The binder covered a surface of a Pseudomonadota aromatic alcohol reductase where strands meet helices and loops, and where nonpolar side chains lie among charged ones. No laboratory measurements were made: all structures were computed, and each effect was judged from a prediction model's score for the interface.

Target sequence, possibly a single domain: MDNRKIDLSDMLVLGAGQLGMAVLRALAPRVRAANELLTVLVAPQMVNNPSEQDRANLAELKALGLEIMGFDLGADENALADLFKRYRTVVNCTGFVAVRGRN

Starting antibody Fv: VH: QVQLQESGPGLVKPSETLSVTCTVSGGSNSYIEYQDGWIRQPPGKGLEWIGSIGQSGSTNYNPSLKSRVTISVDTSKNQFSLKLSSVTAADTAVYYCARGPGVVTPTDDQSYLARIEHWGQGTLVTVSS VL: DIQMTQSPSTLSASVGDSVTITCRASQSIGLYLAWYQQKPGKAPKLLIYKAKRLESGVPSRFSGSGSGTEFTLTISSLQPDDFATYYCQQEFSSPFTFGQGTKLEIK

Predicted complex (target, then binder):
Amino acid sequence: MDNRKIDLSDMLVLGAGQLGMAVLRALAPRVRAANELLTVLVAPQMVNNPSEQDRANLAELKALGLEIMGFDLGADENALADLFKRYRTVVNCTGFVAVRGRN
Amino acid sequence: QVQLQESGPGLVKPSETLSVTCTVSGGSNSYIEYQDGWIRQPPGKGLEWIGSIGQSGSTNYNPSLKSRVTISVDTSKNQFSLKLSSVTAADTAVYYCARGPGVVTPTDDQSYLARIEHWGQGTLVTVSS
Amino acid sequence: DIQMTQSPSTLSASVGDSVTITCRASQSIGLYLAWYQQKPGKAPKLLIYKAKRLESGVPSRFSGSGSGTEFTLTISSLQPDDFATYYCQQEFSSPFTFGQGTKLEIK
Repeated sequence: MDNRKIDLSDMLVLGAGQLGMAVLRALAPRVRAANELLTVLVAPQMVNNPSEQDRANLAELKALGLEIMGFDLGADENALADLFKRYRTVVNCTGFVAVRGRN
Repeated sequence: QVQLQESGPGLVKPSETLSVTCTVSGGSNSYIEYQDGWIRQPPGKGLEWIGSIGQSGSTNYNPSLKSRVTISVDTSKNQFSLKLSSVTAADTAVYYCARGPGVVTPTDDQSYLARIEHWGQGTLVTVSS
Repeated sequence: DIQMTQSPSTLSASVGDSVTITCRASQSIGLYLAWYQQKPGKAPKLLIYKAKRLESGVPSRFSGSGSGTEFTLTISSLQPDDFATYYCQQEFSSPFTFGQGTKLEIK
């Protein structure tokens, strides 16, 4: 028996920028209705030493009922692989802003 | 795999300070956000969350213990430590060091150690004259 | 503090049975619940997190369900290795409190 109708389980969204927030606002109600918990990865500074803007962003993410984790996406490939093994679906919302560090 | 090992004196006199150190080995943690922390278990009883410390040094303590607890980290030695001051017999317990993902929950404004993925073996600390 | 109450305190069952352990929270905690197994003289081991997600390496005979204030851990087809004490823990708000434990005794 395939129970994949609830395959909104184990979803991970990478990034809570402009694209990430749009995706999260669209996904979060559906995930909640399926009795699941959506996880978003954000920059470590946002959860460990938030700025005033970071606190506002966190408040919106919390209102969506999300699990919020800090994670350095520039981490070792092994660390990323281990993290991704825990999730069925990974939605990368950082690809369009990945050049931010180019200076 | 990450391994955690407690060390420290197993006997502490009342009113003194209990001290336990956790040595972390067997993994790379430079690029992953963890929370480290302490759980205790009085003999034959349940588990009590003590507190946690993040990679930035930010700490969170159980309010019931907050005035007596200090958690600290020494990244150069891959160690973190618990100090509990002014101990009584009620502080006799097995002390476990713990590691897990840092998460922000709906009621918290910063990352904490909630679920524990890695546990040390535990060390009994007895408070006795 | 959020109080976590487990029932029963002690449960006796035979190898091959299915058992259910219940955990109740004093307020809604959504899906923010973990289950741990602890064998005598050993540290606890994470079994389930976010109420129903199985930790890596945990046998599929363990399952979790529930949300809000009522949660269950079900162990199907009990094995001798499942003799242990089981704890729930809320992951919702610090201090992240544990239930008082359920001791599973195999007859």

Binder residues carry H: (heavy chain) or L: (light chain), target residues have no prefix, and numbering is sequential along each chain. Each candidate was made from, and compared with, the best design so far, called the working design.

## Candidate 1

Mutating H:Ser111 to Phe in CDR-H3 raised predicted affinity. The serine had touched Val47 and hydrogen-bonded to it through the backbone. Phenylalanine lost that bond but lay against Pro44, Val47, Asn48, Met69 and Gly70, suggesting that covering this largely nonpolar patch mattered more. Nearby, H:Asp109 reached Leu58, while H:Glu33 lost its hydrogen bond to Asn48. This became the working design.

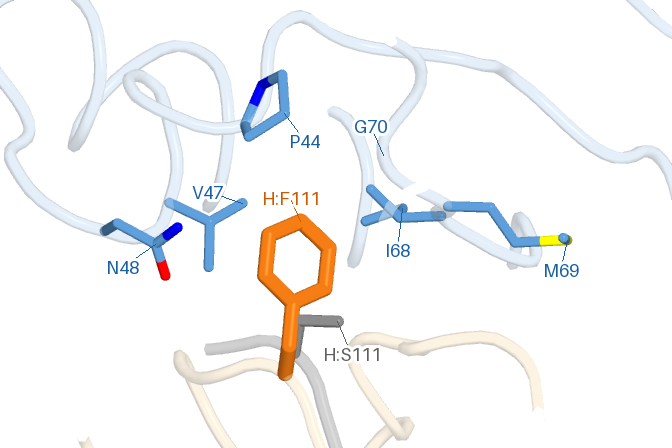
H:Ser111 to Phe beside Pro44, Val47, Asn48 and Met69, with the old side chain gray, the new one orange and target residues blue. In every panel, a dashed line is a polar contact in that particular model; the text counts only contacts that most of the models share.

## Candidate 2

H:Ile32 to Phe, in CDR-H1, left predicted affinity about the same. Isoleucine had touched Met69, and the ring additionally reached Leu41, Phe71 and Leu83. The wider hydrophobic contact brought no evident benefit, and isoleucine was retained.

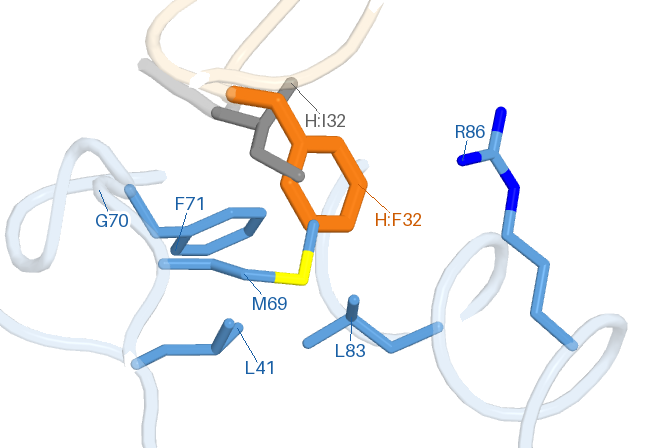
H:Ile32 to Phe near Leu41, Met69, Phe71 and Leu83.

## Candidate 3

With H:Val103 to Leu in CDR-H3, the score hardly moved. Both side chains rested on Glu67 and Met69. H:Gly102 gained a backbone hydrogen bond to Gly70, whereas H:Phe111 lost contact with Met69. The mutation was not kept.

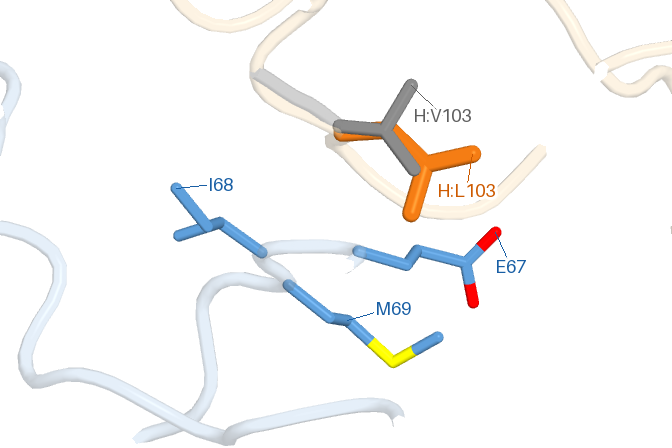
H:Val103 to Leu alongside Glu67, Ile68 and Met69.

## Candidate 4

L:Tyr32 to His, in CDR-L1, was neutral by the score. Histidine lay against Leu37 as tyrosine had, so a smaller, more polar ring apparently sufficed. Tyrosine stayed.

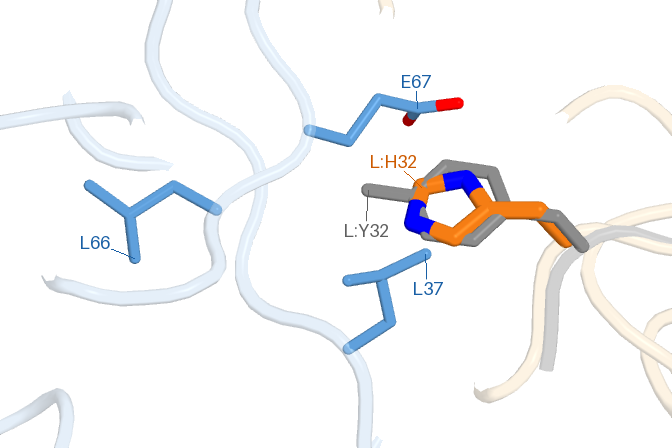
L:Tyr32 to His near Leu37, Leu66 and Glu67.

## Candidate 5

Changing H:Glu33 to Leu in CDR-H1 was predicted to stabilize the complex. Leucine preserved the contacts with Pro44 and Gly70 and the backbone hydrogen bond to Gly70, and also touched Asp72. H:Asn29 gained hydrogen bonds to Asp76. A nonpolar side chain probably suited the proline and glycine better than a carboxylate did, especially near the acidic Asp72. The mutation was carried forward.

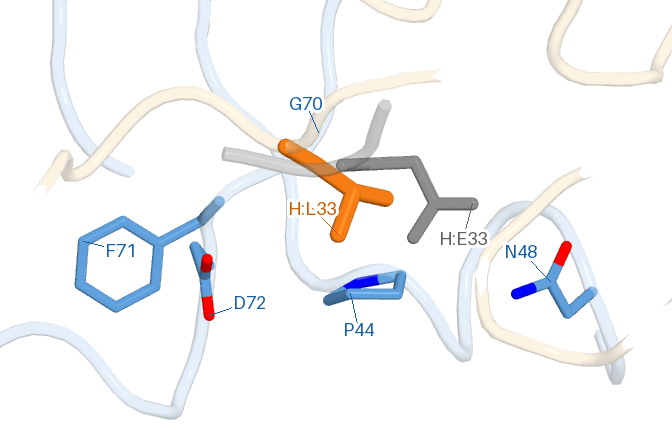
H:Glu33 to Leu beside Pro44, Gly70 and Asp72.

## Candidate 6

Predicted affinity fell sharply when H:Ile32 to Val was combined with H:Glu117 to Ala in CDR-H3. Isoleucine had contacted Leu41, Met69 and Leu83 in the working design, but valine touched only Phe71. Alanine could not replace the glutamate's salt bridge to Arg86, and both H:Val103 and H:Phe111 left Met69. The lost charge pair and the disturbed packing were each plausible causes. Neither mutation was adopted.

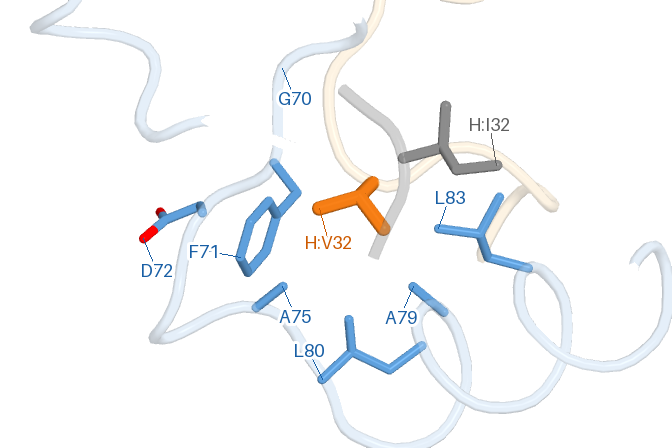
H:Ile32 to Val near Phe71, Leu80 and Leu83.

## Candidate 7

L:Arg53 to Lys, in CDR-L2, had no appreciable effect on predicted affinity. Lysine maintained the contact and salt bridge with Asp10 and also paired with Glu36. Either positive side chain seemed adequate at this acidic edge, and arginine remained.

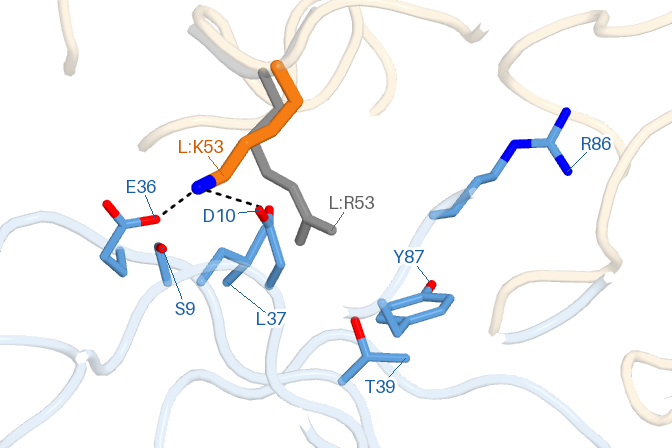
L:Arg53 to Lys near Asp10, Glu36 and Arg86.

## Candidate 8

The candidate carrying H:Val103 to Ile scored level with the working design. Isoleucine added Glu67 to valine's contact with Met69, while L:Lys50 stopped packing against Glu67 and hydrogen-bonded to the Leu37 backbone. As with leucine, an extra carbon offered no clear advantage, so valine was kept.

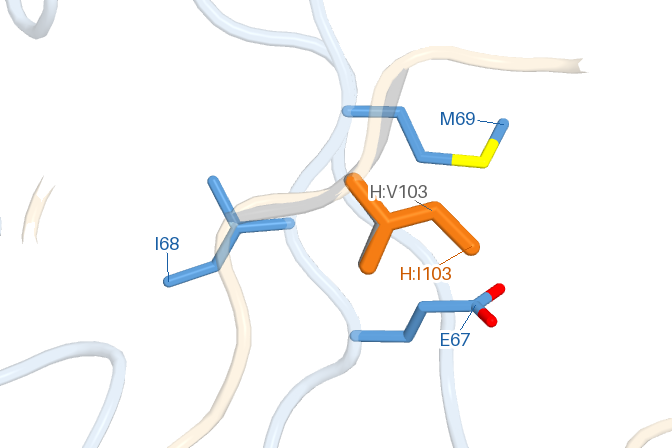
H:Val103 to Ile alongside Glu67, Ile68 and Met69.

## Candidate 9

Together, H:Leu33 to Trp and H:Arg115 to Lys in CDR-H3 were predicted to destabilize the complex. Tryptophan still touched Pro44 and Gly70 but lost the Asp72 contact and the backbone bond to Gly70, and H:Asn29 let go of Asp76. Lysine gave up arginine's salt bridge to Glu67 and sat near the like-charged Arg86. Excess bulk, misplaced charge or both may have been responsible. The pair was discarded.

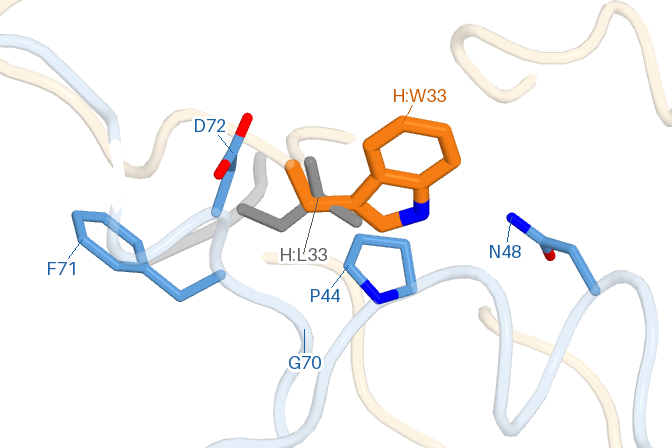
H:Leu33 to Trp beside Pro44, Gly70 and Asp72.

## Candidate 10

H:Ile32 to Val, paired with H:Gly102 to Ala in CDR-H3, was superior by the score. Valine held on to Leu41 and Met69, though not Leu83. Glycine had only grazed the strand from Ile68 to Gly70, whereas alanine formed a backbone hydrogen bond to Gly70, perhaps because it restricted the loop's flexibility.

Neither mutation was tested alone, so the gain belonged to the pair, and both entered the working design. Valine's compatibility here hinted that losing H:Glu117 had contributed to the fall in candidate 6.

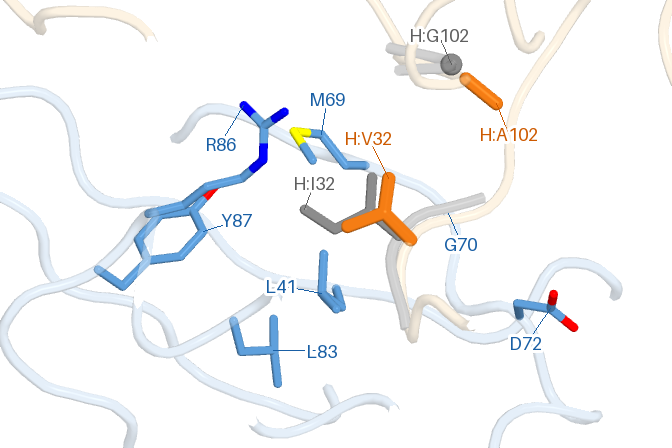
H:Ile32 to Val and H:Gly102 to Ala near Leu41, Met69, Gly70 and Leu83.

## Candidate 11

Combining H:Pro101 to Tyr in CDR-H3 with H:Val103 to Ile gave a far inferior score. Tyrosine kept proline's contact with Met69 and hydrogen-bonded to Arg86, and isoleucine again added Glu67. However, H:Val32 lost Leu41 and Met69, H:Asn29 lost Ala79, and H:Arg115 lay near Arg86. Because isoleucine had been neutral in an earlier background, tyrosine was the likelier cause. Both were dropped.

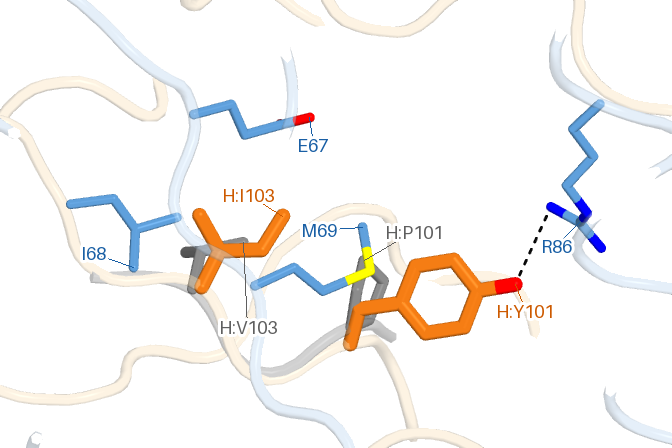
H:Pro101 to Tyr and H:Val103 to Ile near Glu67, Met69 and Arg86.

## Candidate 12

On its own, H:Pro101 to Tyr lowered predicted affinity, though less steeply than the pair had. Tyrosine again touched Met69 and bonded to Arg86, with H:Arg115 close to that positive charge. H:Val103 lost Met69, and light-chain contacts with Glu36 and Leu37 thinned. The rigid proline, which was retained, may have held the loop in a shape worth more than the new hydrogen bond.

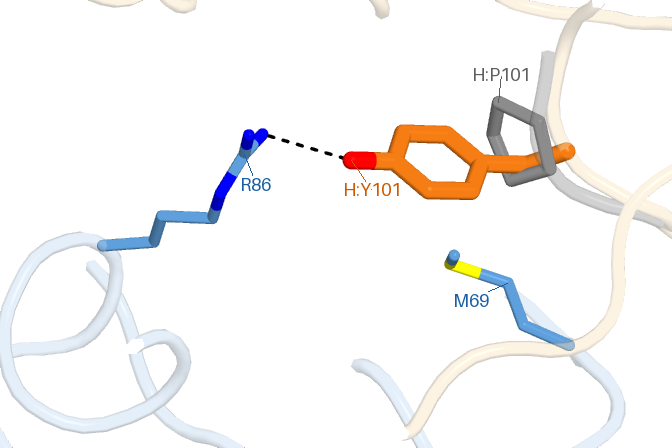
H:Pro101 to Tyr beside Met69 and Arg86.

## Candidate 13

Predicted affinity fell with H:Val32 to Asn. Asparagine left Leu41 and Met69 for Phe71 and Asp72, hydrogen-bonding to the Asp72 backbone. Its neighbor H:Tyr31 lost its own backbone bond to Asp72 and its contact with Ala75. The polar amide appeared poorly suited to a hydrophobic site that had accepted isoleucine, phenylalanine and valine. The working design was unchanged.

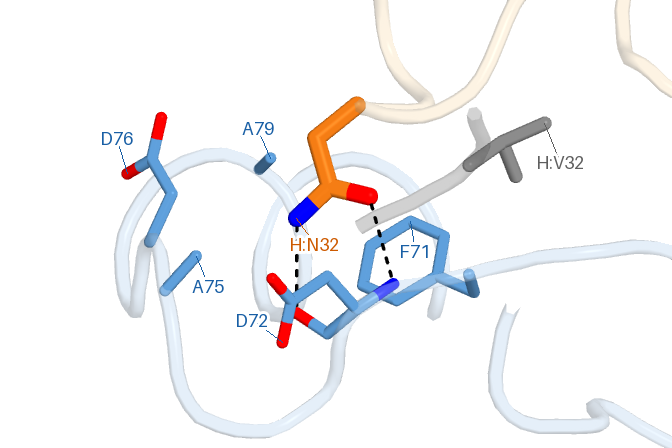
H:Val32 to Asn near Phe71, Asp72 and Ala75, with the old binder laid onto the new pose.

## Candidate 14

L:Tyr32 to Phe was predicted neither to stabilize nor to destabilize the complex. Tyrosine's hydrogen bond to the Leu66 backbone disappeared, while the ring stayed on Leu37 and touched Glu67. As histidine had also suggested, the hydroxyl seemed dispensable. The mutation was not taken further.

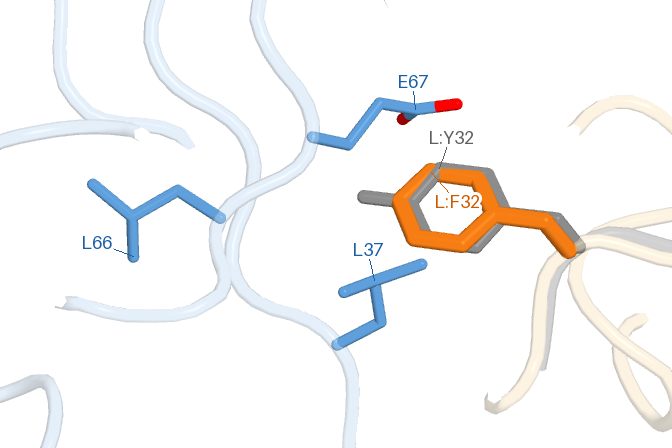
L:Tyr32 to Phe near Leu37, Leu66 and Glu67.

## Candidate 15

H:Tyr31 to Ser in CDR-H1, together with L:Arg53 to Lys, was inferior by the score. Serine kept the Phe71 contact and the backbone bond to Asp72, but lost tyrosine's packing against Ala75, Ala79, Leu80 and Leu83. Lysine still paired with Asp10 and bonded to the Arg86 backbone. Since lysine alone had been neutral earlier, removing the ring from its hydrophobic site was the more probable cause. Neither mutation was kept.

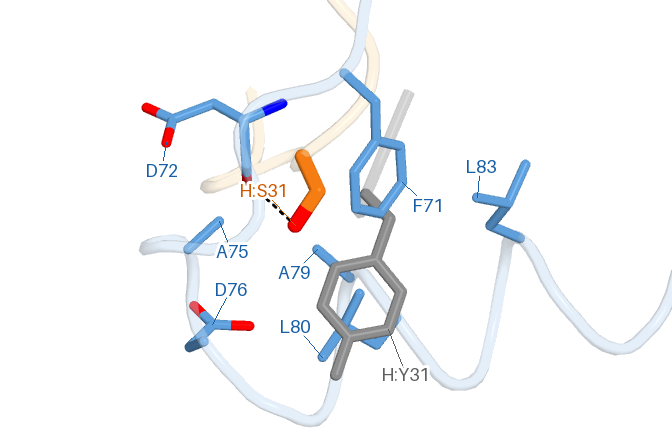
H:Tyr31 to Ser near Phe71, Ala75, Ala79, Leu80 and Leu83.

## The final design and the target's preferences

Candidate 10 was the best overall, carrying H:Ile32 to Val, H:Glu33 to Leu, H:Gly102 to Ala and H:Ser111 to Phe. Its predicted affinity was far above that of the starting design, and its interface was modelled with confidence.

Final sequence: VH: QVQLQESGPGLVKPSETLSVTCTVSGGSNSYVLYQDGWIRQPPGKGLEWIGSIGQSGSTNYNPSLKSRVTISVDTSKNQFSLKLSSVTAADTAVYYCARGPAVVTPTDDQFYLARIEHWGQGTLVTVSS VL: DIQMTQSPSTLSASVGDSVTITCRASQSIGLYLAWYQQKPGKAPKLLIYKAKRLESGVPSRFSGSGSGTEFTLTISSLQPDDFATYYCQQEFSSPFTFGQGTKLEIK

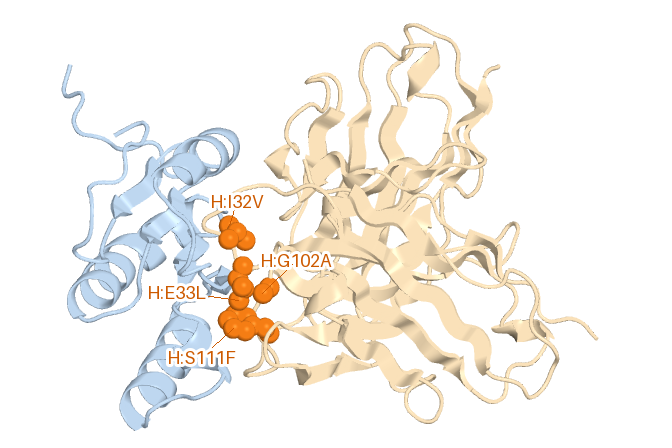
The whole final complex, with the target pale blue, the binder pale orange and side chains that differ from the start as orange spheres.

The predictions favored nonpolar coverage around the target's Ile68 to Gly70 strand: an aromatic ring at H:111 over Pro44 and Val47, leucine at H:33, and a hydrophobic residue at H:32 facing Leu41 and Met69. They also appeared to favor tyrosine at H:31 against Phe71, Leu80 and Leu83. Backbone hydrogen bonds from H:Tyr31, H:Leu33, H:Ala102 and H:Val104 ran along Asp72, Gly70 and Ile68.

Complementary charges surrounded this center. H:Asp109 paired with Lys62, H:Arg115 and L:Lys50 with Glu67, H:Glu117 and L:Glu55 with Arg86, L:Lys52 with Glu36, and L:Arg53 with Asp10, although the individual value of these pairs was not isolated. Similar side chains were interchangeable at H:103, L:32 and L:53 when changed singly.

The predictions argued against glutamate at H:33, asparagine at H:32 and tyrosine in place of H:Pro101. With less certainty, because the mutations came in pairs, they also disfavored serine at H:31, tryptophan at H:33, and breaking the salt bridges of H:Arg115 or H:Glu117.